# Designing a minibinder against a Sphingomonas OmpR/PhoB-type protein

The target is an OmpR/PhoB-type domain-containing protein from Sphingomonas, possibly shown here as just one domain.

Target sequence: MASSAFFGERPGARWRPVIDCRTAIARRGALTLMDDPIEILRHGVPMGLSPTETALIALLVRRGRATQGEIAALFADVGSSAAHLSVNIFRIRRKFAAAGAPDPVEVLRGWGLRLRVEPDARGSTSLWIGGSGDIAAGMTR

The site consists mostly of strands and their adjoining loops. The 65-residue minibinder starts with its first and second strands paired against the target's backbone and a helix lying alongside.

Starting binder: QTPVVLITFQAEEGESEEEAIARLLRIGFDYMERLRREKGLPPVKSAEHEFNPEARILTIFFPLQ

Co-folded model of the target and the binder:
Amino acid sequence: MASSAFFGERPGARWRPVIDCRTAIARRGALTLMDDPIEILRHGVPMGLSPTETALIALLVRRGRATQGEIAALFADVGSSAAHLSVNIFRIRRKFAAAGAPDPVEVLRGWGLRLRVEPDARGSTSLWIGGSGDIAAGMTR
Amino acid sequence: QTPVVLITFQAEEGESEEEAIARLLRIGFDYMERLRREKGLPPVKSAEHEFNPEARILTIFFPLQ
Repeated sequence: MASSAFFGERPGARWRPVIDCRTAIARRGALTLMDDPIEILRHGVPMGLSPTETALIALLVRRGRATQGEIAALFADVGSSAAHLSVNIFRIRRKFAAAGAPDPVEVLRGWGLRLRVEPDARGSTSLWIGGSGDIAAGMTR
Repeated sequence: QTPVVLITFQAEEGESEEEAIARLLRIGFDYMERLRREKGLPPVKSAEHEFNPEARILTIFFPLQ
């Protein structure tokens, strides 16, 4: 019985950590706006947003908030209309809720939108010079 | 723009969260040091990171320089 726990997920396994190095355009709290491809990650996980939803959240991640005029310009740039703002916010909220995430969008009536910033769980660490030295992890919570 | 290293990991038997973070940080910093050496850049001494055990991802945010 106990020995099967030691071999659970890995009988004869060959897998290794998958390492990916990408570029982030911007970060706010738990959200990271990635480049190439453009997408929103939350705590390192893709949120699965549509292109229009991604553009809207990306604007908020970069700027913190967006006026009605900025939002209208964004929708025009993607070949859509600001009349679809409410549907896009609803779909964003559903996808965040499905991921167990707080609602990321605050509506500022008469003005525009603001990002509700979810705190991240970032730590900070320093390493020995040269890569093979010991790691002195500095965890902050 | 900021380089971001994402490391998807597998659970090691008996490994605590702290042990996983330390192991994966070592892997990520070794990776970044090799990449930077190829470009003639100095090694990075520190970086912020975020550990997501549910998704099995460590994200390391390296400085531009």

All structures and outcomes here are computed, and none has been confirmed by experiment. Each candidate makes replacements in the binder and is compared with the working design, the best so far.

## 1. P3D/E50M

Binder P3, in a loop, only grazes target R22, while E50, on strand 2, hydrogen-bonds to target H43 and packs against R122. Predicted affinity falls sharply. No reliable pose emerges. Losing glutamate's polar contact is a plausible cause, though P3D may contribute.

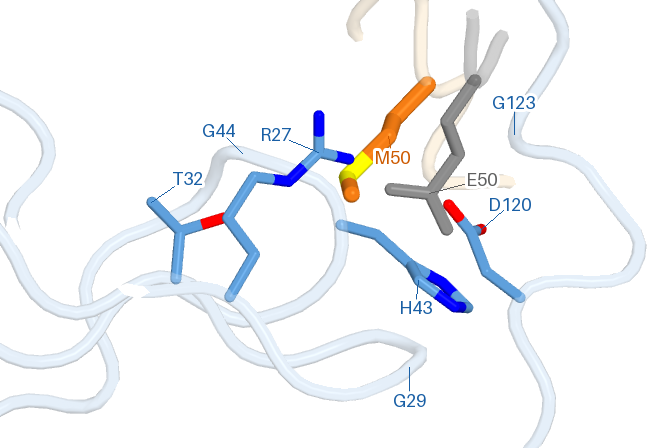
E50M near target R27, H43 and D120, with the old side chain gray, the new one orange and target residues blue. Dashes in these pictures mark polar contacts in a single prediction; only those that persist from model to model count as bonds in the text.

## 2. Y31E/A55K

The binder's helix residue Y31 rests on target I19 and C21; loop residue A55 brushes target V45. The predicted effect is strongly negative, leaving no trustworthy pose. A charged glutamate probably suits that nonpolar patch poorly, but A55K cannot be excluded.

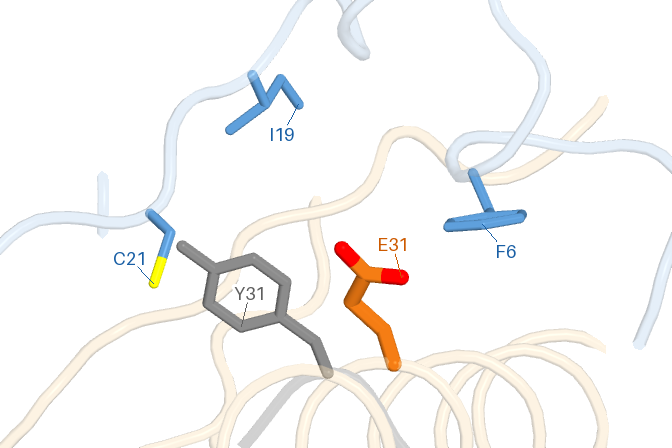
Y31E with target F6, I19 and C21.

## 3. R26K/A55Q

Binder R26 reaches from the helix to target I135, and A55 lies at the edge of target V45. Predicted affinity drops steeply, and the binder cannot be placed confidently. These modest contacts do not explain so large a loss.

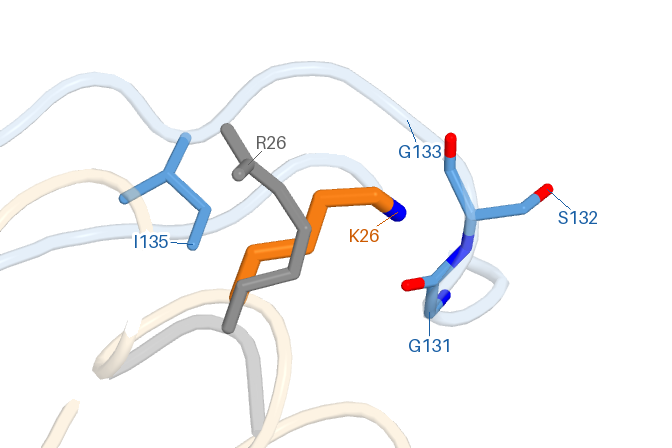
R26K, laid onto the earlier pose, near target S132 and I135.

## 4. K45V/E50S

Binder loop residue K45 pairs its backbone with target L127, and E50 contacts target H43 and R122. The result is a large fall in predicted affinity. The pose shifts and V45 loses the backbone pairing. S50 hydrogen-bonds to target H43 and D120 but no longer meets R122, suggesting that a bond to H43 is not enough.

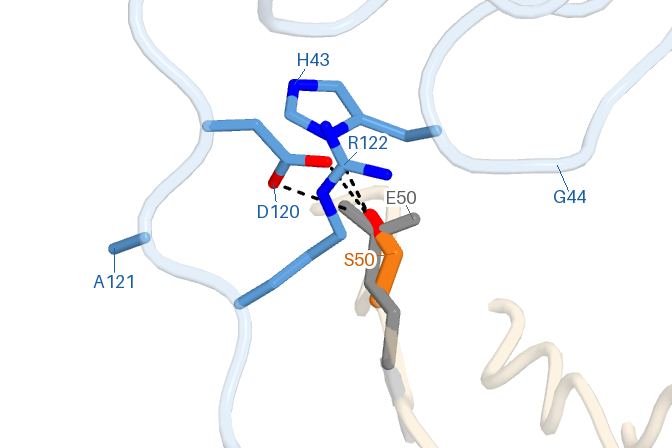
E50S with target H43, D120 and R122.

## 5. V4Q/E48W

On binder strand 1, V4 pairs with target R22 and packs against A24 and M34. On strand 2, E48 forms salt bridges with target R27 and R122. The predicted effect is heavily negative. In a shifted pose, Q4 pairs with target A24, while W48 lies against R27, G123 and S124 and hydrogen-bonds to D120. These contacts probably cannot repay the lost salt bridges and V4 packing.

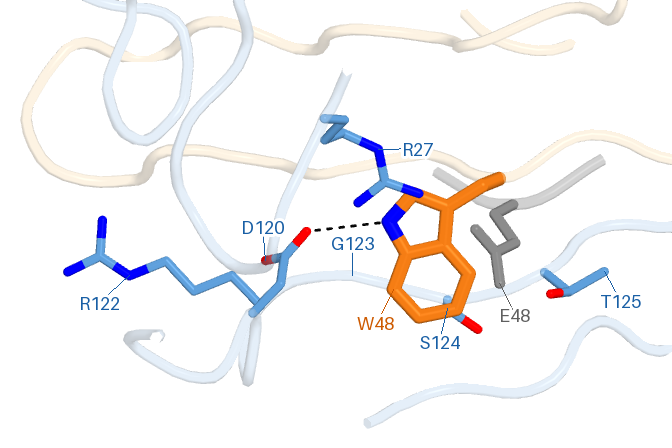
E48W among target R27, D120, R122 and S124.

## 6. V5F/D30H

Binder V5, on strand 1, touches target C21; D30, in the helix, has no steady partner. Predicted affinity is essentially unchanged, and the working design stays. The pose moves and F5 also reaches target R22, while H30 remains free. The larger ring seems tolerated without being useful.

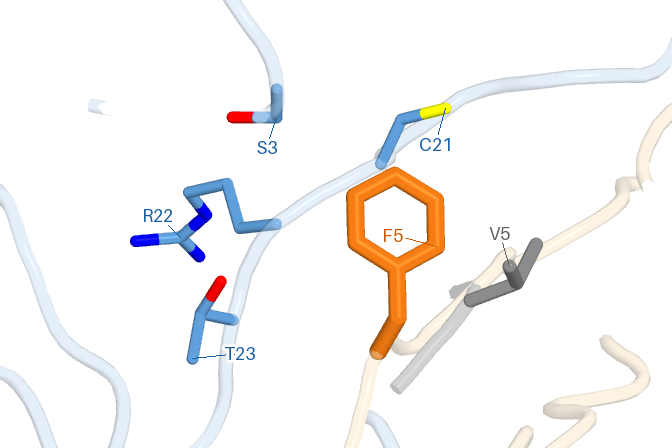
V5F near target C21 and R22, with the old binder laid onto the new pose.

## 7. L6T/H49W

Binder L6, on strand 1, pairs with target D20. H49, on strand 2, pairs with target G123 and packs along G123, S124 and T125. Predicted affinity rises, and both replacements enter the working design.

Strand 1 slides along the target: T6 now pairs with target R22, adds a further hydrogen bond to its backbone and touches M34. W49 keeps histidine's contacts with a broader ring. Either the new strand alignment or the larger packing surface could explain the gain.

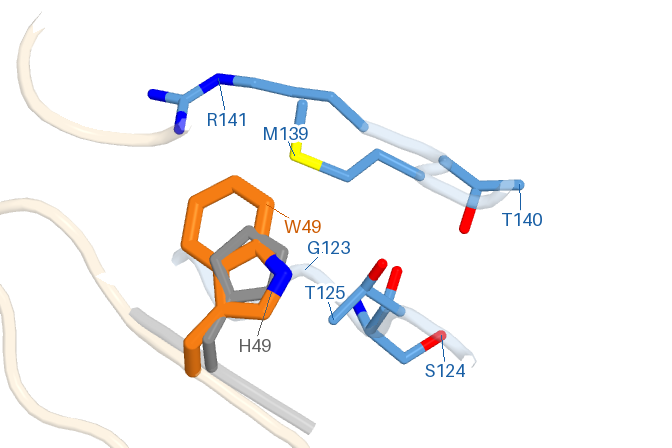
H49W beside target G123, S124, T125 and M139.

## 8. E17F/S46H

Binder E17, in the helix, makes no lasting target contact, and loop residue S46 leans on target S126. The predicted effect is negative. H46 hydrogen-bonds to target S126 and the T125 backbone, while F17 finds no partner. Binder I7 and I57 lose packing elsewhere, which may outweigh the new bonds.

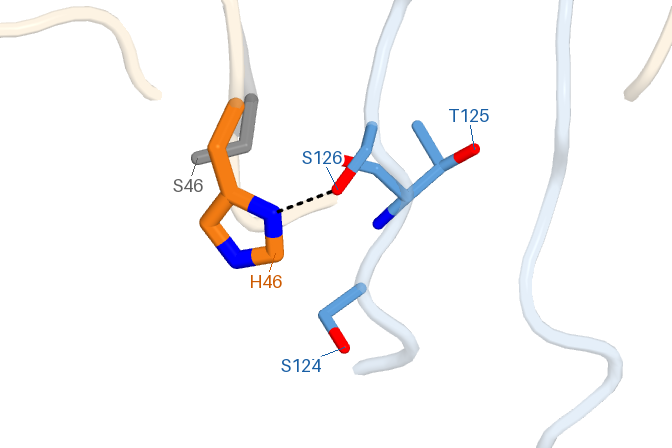
S46H with target S124, T125 and S126.

## 9. F9E/N52H

Binder F9, on strand 1, packs against target P17; N52, on strand 2, hydrogen-bonds to the backbone of target H43. Predicted affinity plunges, with no dependable pose. Glutamate is a poor substitute for a ring against proline, and histidine may not reproduce asparagine's bond; either could be responsible.

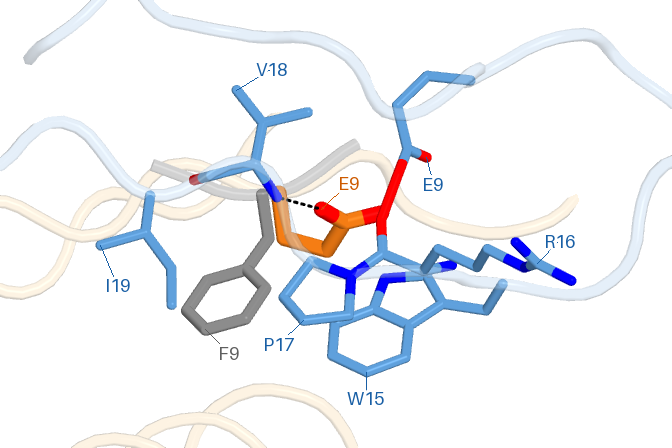
F9E near target W15, P17 and V18.

## 10. W49F/E50M

Binder W49 covers target G123 to T125, and its neighbor E50 holds target H43 and R122. The predicted effect is markedly negative. F49 loses the backbone pairing and scarcely meets the target, while M50 keeps only packing against H43. Strand 2 appears to loosen, though the two effects cannot be separated.

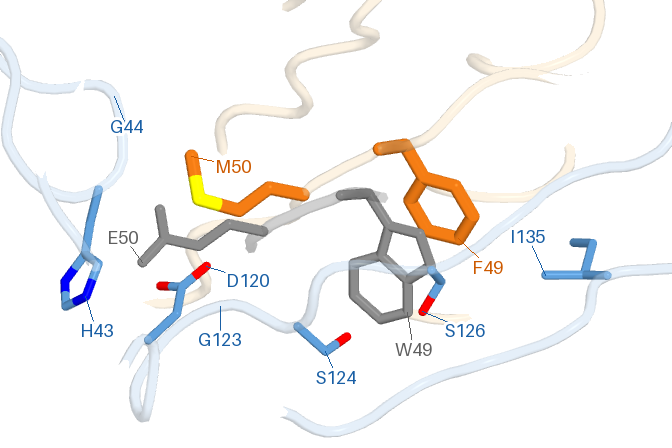
W49F/E50M near target H43, G123 and S124.

## 11. T2E/T8R

Binder T2, in the opening loop, skims target I25, and T8, on strand 1, now pairs with target D20. The predicted effect is positive, so both replacements are carried forward.

E2 remains peripheral. R8 pairs with target I19 and D20, packs against I19, L41 and G44, forms a salt bridge with D20 and hydrogen-bonds to the G44 backbone. Arginine's long stem and charged tip suit this mixed surface and probably drive the gain, despite the like charge of target R22 nearby.

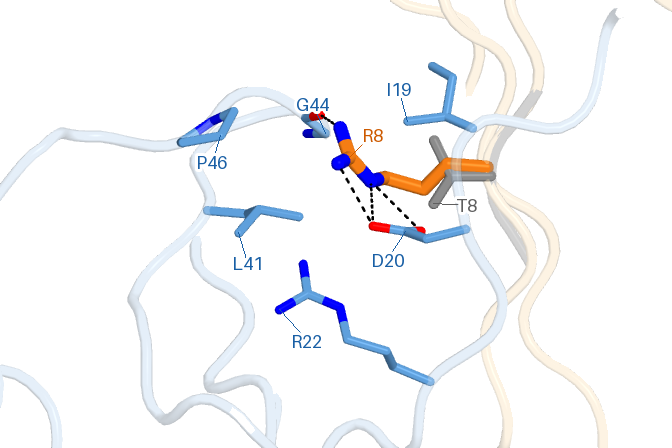
T8R with target I19, D20, R22, L41 and G44.

## 12. R8N/K45F

Binder R8 spans target I19, D20, L41 and G44, whereas K45 contacts target L127 through its backbone. Predicted affinity falls. F45 preserves its pairing, but N8 makes only a backbone link to target V18. The lost salt bridge and packing are the likelier cause.

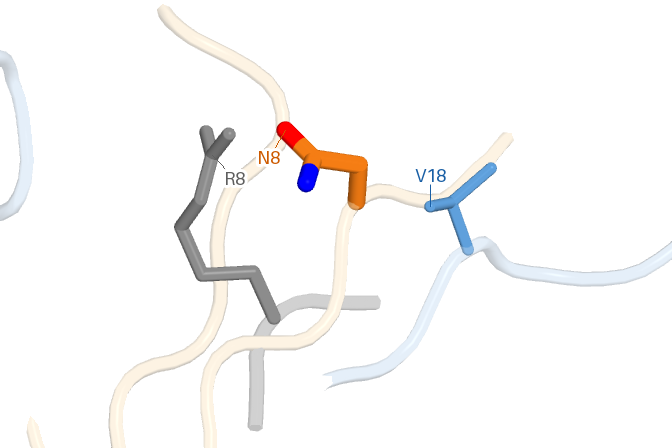
R8N near target V18, with the old binder laid onto the new pose.

## 13. K45F/E50L

Binder K45 pairs with target L127. E50 hydrogen-bonds to target H43 and the A121 backbone and rests against R122. A steep decline in predicted affinity follows. The pose shifts, F45 trades its pairing for packing on target W128, and L50 touches H43 and S124 without hydrogen bonds. As with methionine and serine, the side chain may lack glutamate's combination of reach and charge.

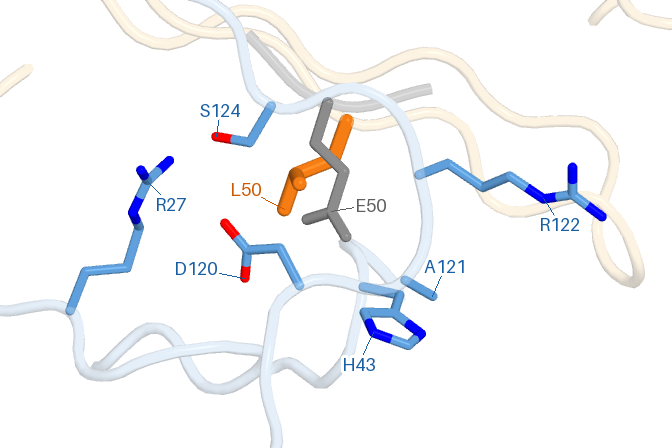
E50L among target H43, A121, R122 and S124.

## 14. E12Q/K45E

Binder loop residue E12 barely reaches target R14, and K45 has its backbone link to target L127. The predicted effect is neutral, and neither replacement is kept. Both contacts persist despite the charge reversal at position 45, suggesting that its backbone matters more than its charge.

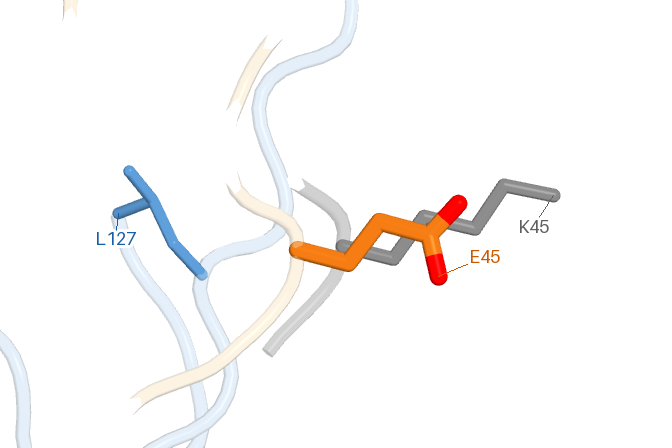
E45 of the K45E replacement beside target L127.

## 15. W49H/I57T

Binder W49 now packs against target G123, S124 and M139 and hydrogen-bonds to T125; I57, on strand 3, meets target I19. Predicted affinity falls a long way, and no convincing pose remains. Both replacements shrink nonpolar surface. Histidine held these target loop and strand contacts near G123 in the starting design, so W49H alone may not explain the collapse.

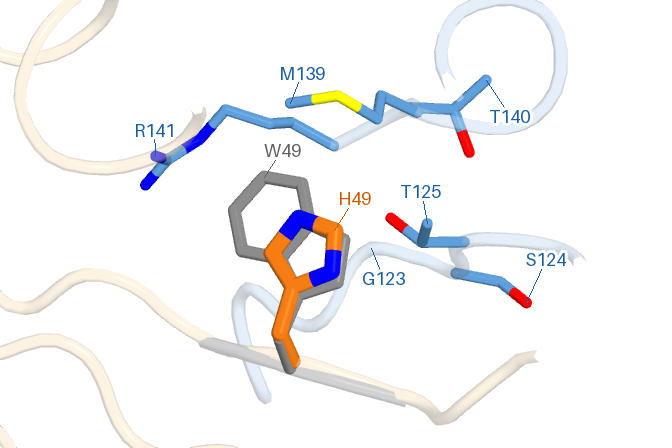
W49H, laid onto the earlier pose, near target G123, T125 and M139.

## 16. E17L/L25E

In the binder's helix, E17 has no stable partner, while L25 packs against target T125 and M139. The predicted effect is severely negative. L17 stays out of contact, and E25 touches target L127 instead of leucine's partners. Putting a charge into a largely nonpolar contact is the probable cost.

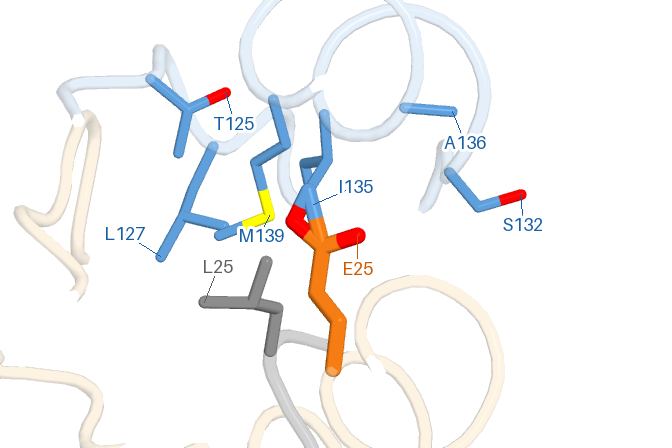
L25E near target T125, L127 and M139.

## What the predictions favor

The best design is candidate 11, carrying T2E/L6T/T8R/H49W. Its predicted affinity is far above the starting design's, and its interface is modelled with confidence.

Final binder: QEPVVTIRFQAEEGESEEEAIARLLRIGFDYMERLRREKGLPPVKSAEWEFNPEARILTIFFPLQ

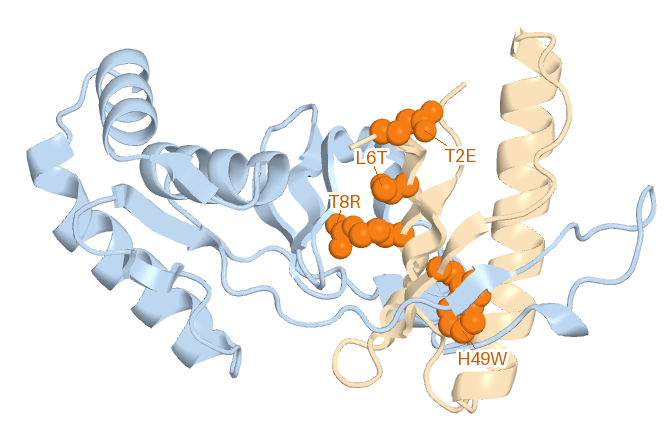
The final complex, with the target pale blue, the binder pale orange and side chains that differ from the start as orange spheres.

The predictions favor backbone pairing on two fronts: binder strand 1 along target P17 to A24, and strand 2 with its preceding loop along target G123 to L127. Replacements were made in pairs, so individual preferences remain inferences.

On strand 1, the favored residues are threonine at 6, bonding to the target R22 backbone, and arginine at 8, reaching target D20 and G44. On strand 2, they are glutamate at 48 for target R27 and R122, tryptophan at 49 over target G123, S124 and M139, and glutamate at 50 for target H43 and A121. Binder N52 adds a bond to the target H43 backbone, and nonpolar F9, L25 and I57 cover target P17, M139 and I19, respectively.

The predictions argue against removing the acids at binder 48 and 50, shrinking R8 or W49, and placing charges on nonpolar contacts such as 9, 25 and 31. Position 45 appears to accept either charge, provided its backbone stays paired with target L127.